Scientist: The target is a DUF4844 domain-containing protein from Hymenobacter: MKHAILAGLLTLGALAANAQTGKIKVPAQAITQLEDLKELTKAEVAKAGKATKAHAEVRPDLNRYLVISADDFLRVTKEQPTKEAYLKCLDNGLARVAPLTETATDRQQVAEYFQELMEIVGLESSEGRLDSFVGAAGKARQ

The starting design is a 73-residue minibinder: TEDEDENDPSLTPAERARVRTRRIQAIGNNIKWIARPTAIMIDLAETGAPEAEYQSFAGIFERSLAHLLRLLA

Structure prediction before any mutation:
């Protein structure tokens, strides 16, 4: 048995161990801040519902999806806060909002919301997910 | 994080710059957390909303302000 095969198994084991040791020390106020962010987001939806422009109509759907992402972060925080679990929340959340965010301005605003979720729970890096999302503006039809 | 000490003599210059950057970012984020509930509460007050409707946003404001003051200390 060659060390190359064992190194491959150790690499896979290291990835699994990183998933386990990817546990994040979440700030004590994270649950409260995530709940507060949900309330702020919902209030912005109610306010946008009084507007008559197309921007307001798109914004309510967008804010609803952002609340789902905040709920995903809450669930991970309460169950097992790992880097991989939060990154999956980002993947799912970004995929949900991508059809609603066609411009670079909209994508930058959404990226800031997800950045805020990360900061609340102590996730240091999206590993390029937010940059790729903003950079893909105008290509969301794919 | 807010627990990091920018003046820790064991920090390299690069580490110190990163700690300073994170602290400034945390301060800026907390300013946003103060501004958003404030705007909502102003709108609610102007439309005559009952006090109960804006109490949760007052709570968000107070918690965010307290956190900002801790970061500035």
């Amino acid at each position: 048995m060659k060390h190359a095969i064992l190194a491959g198994l150790l690499t896979l084991g290291a990835l699994a161990a990183n998933a386990q040791t990817g546990k994040i020390k979440v700030p004590a106020q994270a649950i409260t801040q995530l709940e507060d962010l949900k309330e702020l987001t919902k209030a912005e939806v109610a306010k946008a519902g009084k507007a008559t422009k197309a921007h307001a109509e798109v914004r309510p759907d967008l804010n609803r999806y952002l609340v789902i992402s905040a709920d995903d972060f809450l669930r991970v925080t309460k169950e097992q806060p790992t880097k991989e679990a939060y990154l999956k929340c980002l993947d799912n959340g970004l995929a949900r909002v991508a059809p609603l965010t066609e411009t670079a301005t909209d994508r930058q605003q959404v990226a800031e919301y997800f950045q805020e979720l990360m900061e609340i729970v102590g996730l240091e890096s999206s590993e390029g997910r937010l940059d790729s999302f903003v950079g893909a503006a105008g290509k969301a039809r794919q | 994080t807010e627990d990091e000490d920018e003046n820790d003599p064991s920090l390299t210059p690069a580490e110190r710059a990163r700690v300073r950057t994170r602290r400034i970012q945390a301060i800026g984020n907390n300013i946003k957390w103060i501004a958003r509930p404030t705007a909502i509460m102003i709108d609610l007050a102007e439309t005559g909303a009952p006090e109960a409707e804006y109490q949760s946003f007052a709570g968000i404001f107070e918690r965010s302000l307290a956190h900002l003051l801790r970061l500035l200390a």

Where do they meet?

Colleague: On a mostly helical target surface, where hydrophobic L37, L40, A43 and I120 lie among acidic D36, E39, E44, E116 and E119. The binder faces it with W33, R36, P37 and I40 from its first helix, and F57, I60 and R63 from its second. All the structures and binding effects here are computed predictions, with no laboratory measurement behind them.

Scientist: Each step is compared with the baseline, the best design so far. What does N29R do?

Colleague: N29, on the first helix, only grazes the target's E116 and E119. With arginine, predicted affinity increases greatly. R29 packs against target E116 and I120 and forms a salt bridge with E119, probably because it has the length and positive charge to engage that acidic patch. N29R enters the baseline.

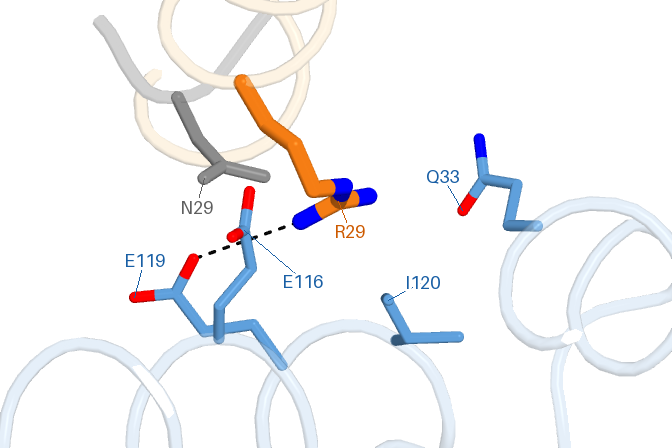
N29R beside target Q33, E116, E119 and I120, with the old side chain gray, the new one orange and target residues blue. Throughout, dashed lines are the polar contacts of just the one model drawn; the text counts only contacts that most of the models share.

Scientist: And F57G, on the second helix?

Colleague: F57 rests against target E39, L40 and A43. The swap is expected to hurt badly, so F57 stays. The variant has no reliable predicted placement, which leaves its contacts unknown. Glycine removes the ring and tends to loosen helices, and either could contribute.

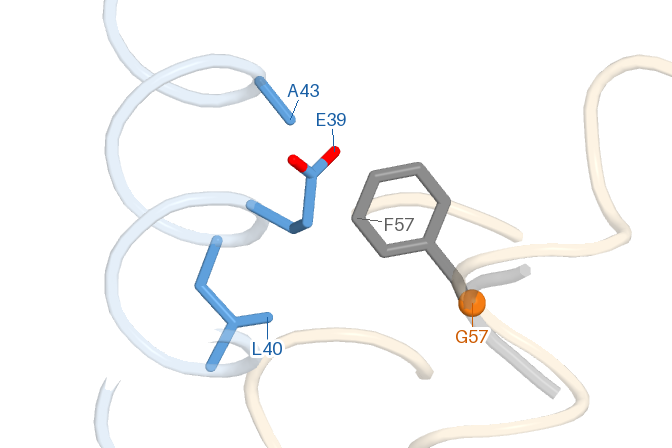
F57G, with the variant laid onto the earlier design's pose, near target E39, L40 and A43.

Scientist: What about N30V?

Colleague: N30, on the first helix, brushes target Q33. Predicted affinity decreases sharply, and the baseline stands. V30 makes no lasting target contact. Binder D43 and H67 gain contacts with target K47 and Q33, respectively, but R29 loses its packing against target E116 and its bridge to E119. The cost may therefore come indirectly, through the neighboring arginine.

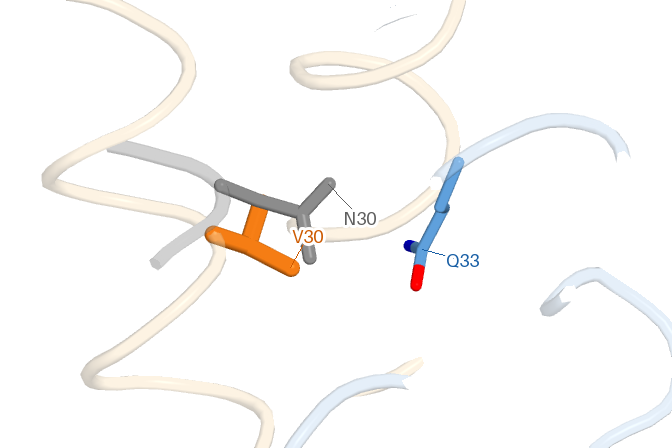
N30V shown with target Q33.

Scientist: How does K32R fare?

Colleague: K32 sits on the first helix without a consistent target partner. This swap is expected to help. R32 forms a salt bridge with target E116. The charge is unchanged, so the gain likely comes from the reach and hydrogen-bonding geometry of arginine's guanidinium group. The baseline becomes N29R+K32R.

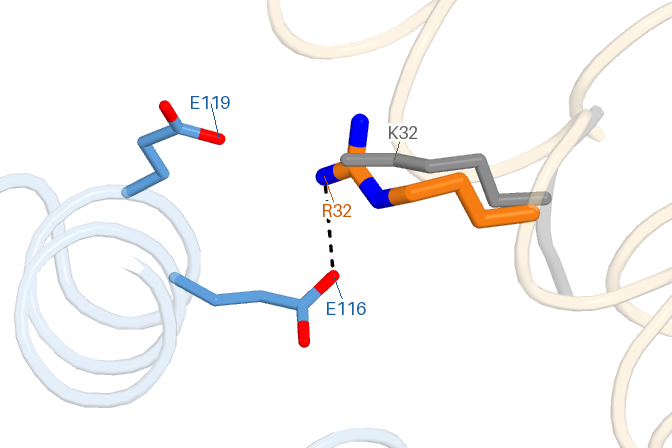
K32R beside target E116 and E119.

Scientist: What happens with A39M?

Colleague: A39, also on the first helix, has no stable contact with the target. Predicted affinity is about the same, so alanine stays. Methionine finds no steady partner either, and its extra hydrophobic surface apparently goes unused.

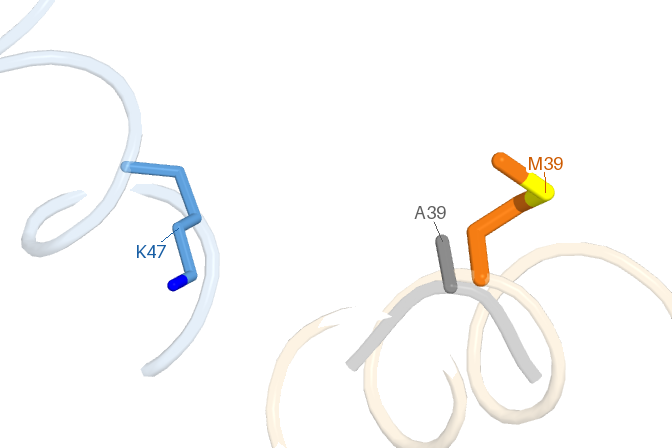
A39M shown with target K47.

Scientist: And R63H?

Colleague: On the second helix, R63 lies against target T32 and forms a salt bridge with D36. The swap is predicted to be roughly neutral and isn't kept. H63 still meets target T32 and hydrogen-bonds to D36, which may substitute for the bridge. Elsewhere, binder T1, E2 and N30 pick up target K25, P27 and Q33, respectively, while F57 loses target E39.

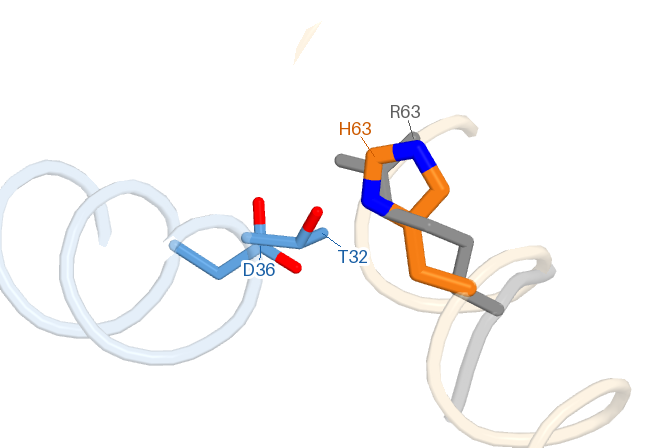
R63H beside target T32 and D36.

Scientist: What does F57D do?

Colleague: In the baseline, the F57 ring covers target E39, L40 and A43. Predicted affinity decreases steeply with aspartate, and phenylalanine remains. D57 only skims target A43. A short acid seems ill suited to a hydrophobic patch beside a glutamate, and together with F57G this suggests that the ring's packing matters.

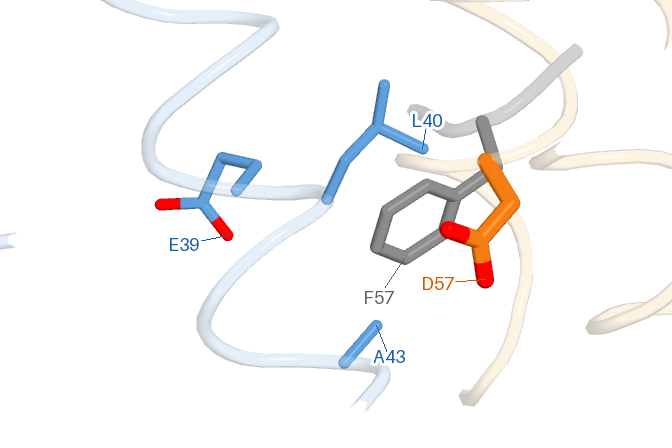
F57D with target E39, L40 and A43.

Scientist: How about R36D, on the first helix?

Colleague: R36 leans on target L40 and forms salt bridges with E44 and E116. Reversing its charge leaves predicted affinity essentially unchanged, so the baseline holds. The aspartate loses those bridges and just grazes target L40. The contacts don't explain why this is tolerated.

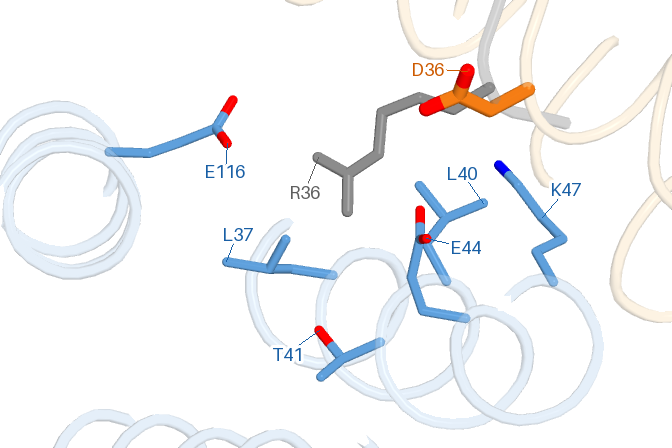
R36D among target L37, L40, T41, E44, K47 and E116.

Scientist: And the step with T1D?

Colleague: T1, in the loop at the binder's N-terminus, touches target P27. The swap is expected to make little difference and is left out. D1 has only glancing contact with target K25, V26, P27 and A28. A chain end is often mobile, which may be why the choice matters little.

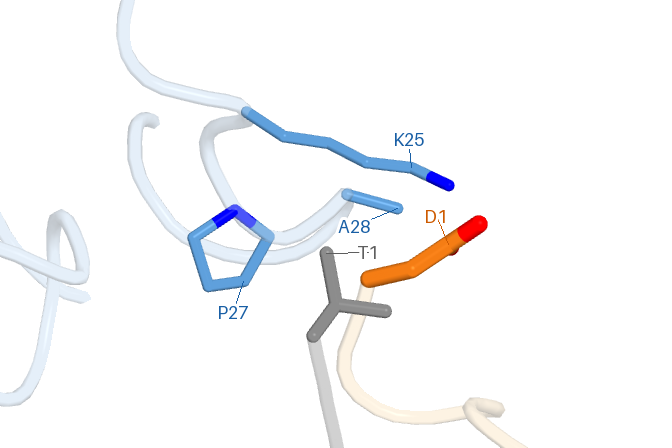
T1D, with the old binder laid onto the new pose, near target K25, P27 and A28.

Scientist: What does R36N give?

Colleague: It replaces the same arginine, with its packing against target L40 and bridges to E44 and E116. Predicted affinity decreases, so R36 stays. N36 makes only faint contact with target L40. Blaming the lost bridges is tempting, but aspartate loses them too without a clear cost, so the difference remains unexplained.

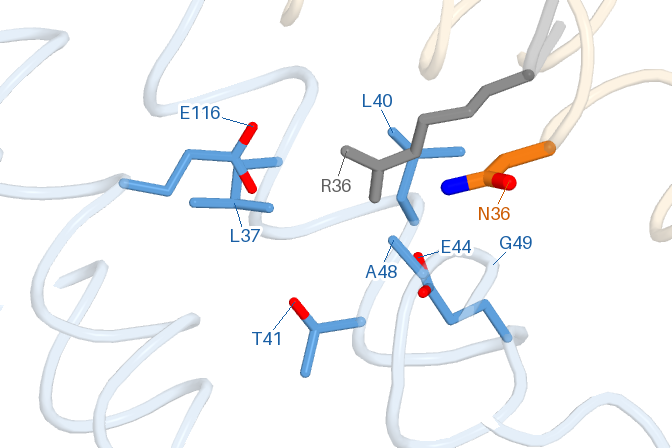
R36N among target L37, L40, T41, E44, A48, G49 and E116.

Scientist: What about D43Y?

Colleague: In this baseline, D43 on the first helix has no steady target partner. Predicted affinity hardly moves, and the swap isn't carried forward. Y43 also fails to settle against the target, suggesting that this position contributes little.

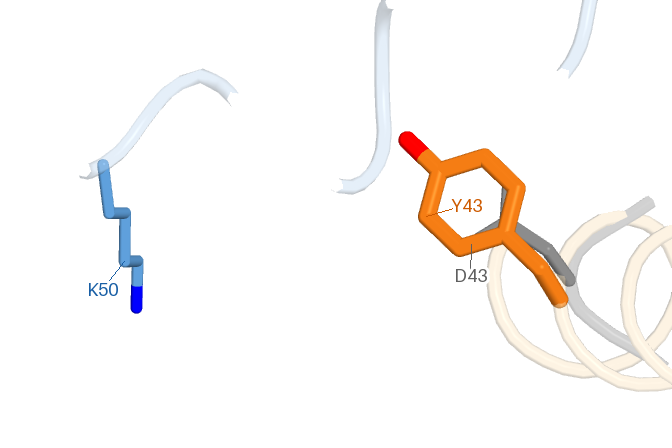
D43Y shown with target K50.

Scientist: And P37A?

Colleague: P37 sits within the first helix, against target L40. Predicted affinity increases by a large margin, and P37A joins the baseline. Yet A37 only brushes target L40, binder T1 loses target P27, and W33 stops packing against target E116. Since the contacts don't account for the gain, the backbone is a plausible cause. Proline lacks the amide hydrogen needed for a helical hydrogen bond, whereas alanine favors a regular helix.

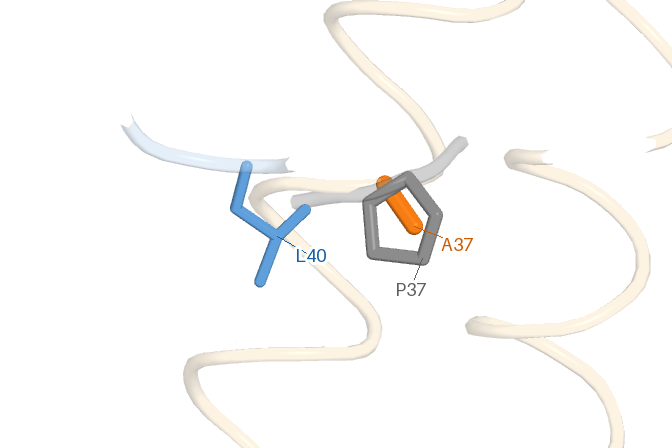
P37A beside target L40.

Scientist: How does R36K compare with that baseline?

Colleague: R36 still touches target L40 and bridges to E44 and E116. Lysine is expected neither to help nor to hurt appreciably, so arginine remains. K36 only skims target L40 and E44, while binder T1 regains target P27. As with R36D, those bridges appear dispensable.

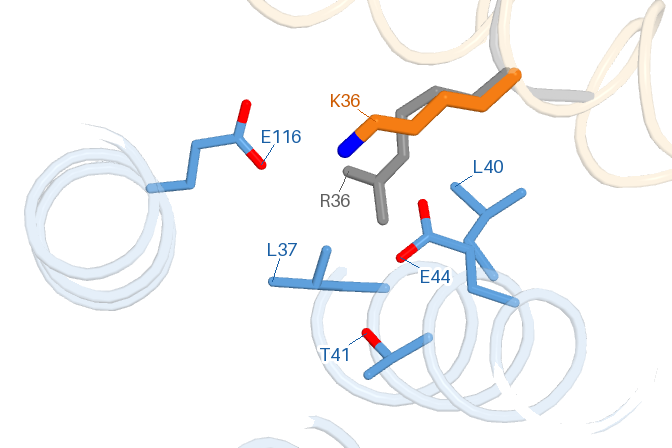
R36K among target L37, L40, T41, E44 and E116.

Scientist: What happens with I60F?

Colleague: I60, on the second helix, fits against target D36 and L40. There is a large decrease in predicted affinity, and isoleucine stays. F60 touches the same residues, but binder W33 loses target D36, while R29 gains a hydrogen bond to target Q33 and D43 meets target K47. The bulkier ring may crowd the interface and shift its neighbors.

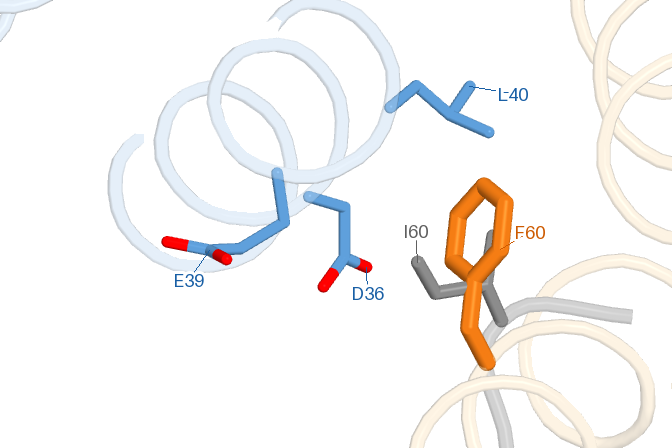
I60F beside target D36, E39 and L40.

Scientist: And R29V?

Colleague: R29 lies along target E116 and I120 and pairs with E119. Valine is expected to hurt, so R29 is retained. V29 only grazes those residues and target Q33. Binder R32 picks up a bridge to target E119, and binder W33 and H67 gain packing against target E116 and Q29, respectively, apparently without making up the loss. Like asparagine, valine probably lacks the reach and charge for this patch.

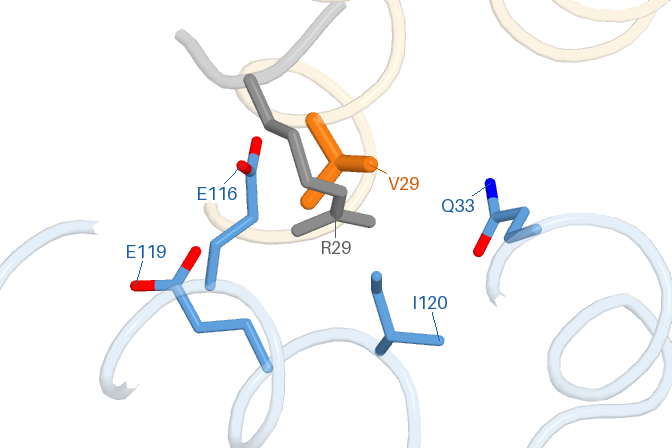
R29V with target Q33, E116, E119 and I120.

Scientist: What does W33Y do?

Colleague: W33, on the first helix, nestles against target Q33, D36, L37, L40 and I120 and hydrogen-bonds to E116. Predicted affinity stays about level, and the baseline keeps tryptophan. Y33 holds on to target D36, L37 and L40 and the hydrogen bond, adding packing against E116 but losing Q33 and I120. Binder R32 and R36 lose their bridges to target E116, while binder T1 and E2 reach target P27 and R29 hydrogen-bonds to target Q33. Another aromatic hydrogen-bond donor seems able to do much the same job.

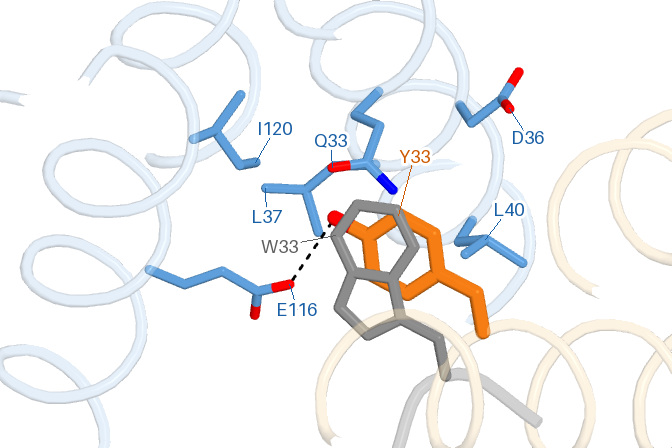
W33Y among target Q33, D36, L37, L40, E116 and I120.

Scientist: Which design ranks highest overall?

Colleague: N29R+K32R+P37A, which has a confidently modelled interface and far higher predicted affinity than the start: TEDEDENDPSLTPAERARVRTRRIQAIGRNIRWIARATAIMIDLAETGAPEAEYQSFAGIFERSLAHLLRLLA

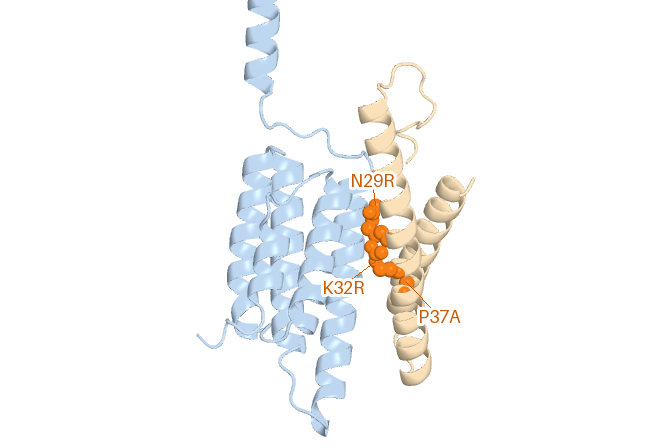
The whole final complex, with the target pale blue, the binder pale orange and side chains that differ from the start as orange spheres.

Scientist: So what does this target want from a binder?

Colleague: The predictions favor a hydrophobic center around target L40, supplied by binder W33, I40, F57 and I60, although I40 is never varied. Position 33 accepts tryptophan or tyrosine, 57 favors its large hydrophobic ring, and 60 favors isoleucine over the bulkier phenylalanine.

Beside that center, they favor arginines at 29 and 32, reaching target E119 and E116, and helix-friendly alanine at 37. Binder R18 and R22 also bridge to target E124, though no swap tests their worth. A modelled salt bridge isn't always needed: binder position 63 tolerates histidine, and 36 tolerates lysine or aspartate.

On the binder, the predictions argue against glycine or aspartate at 57, phenylalanine at 60, short neutral side chains at 29, valine at 30, asparagine at 36, and proline within the helix at 37.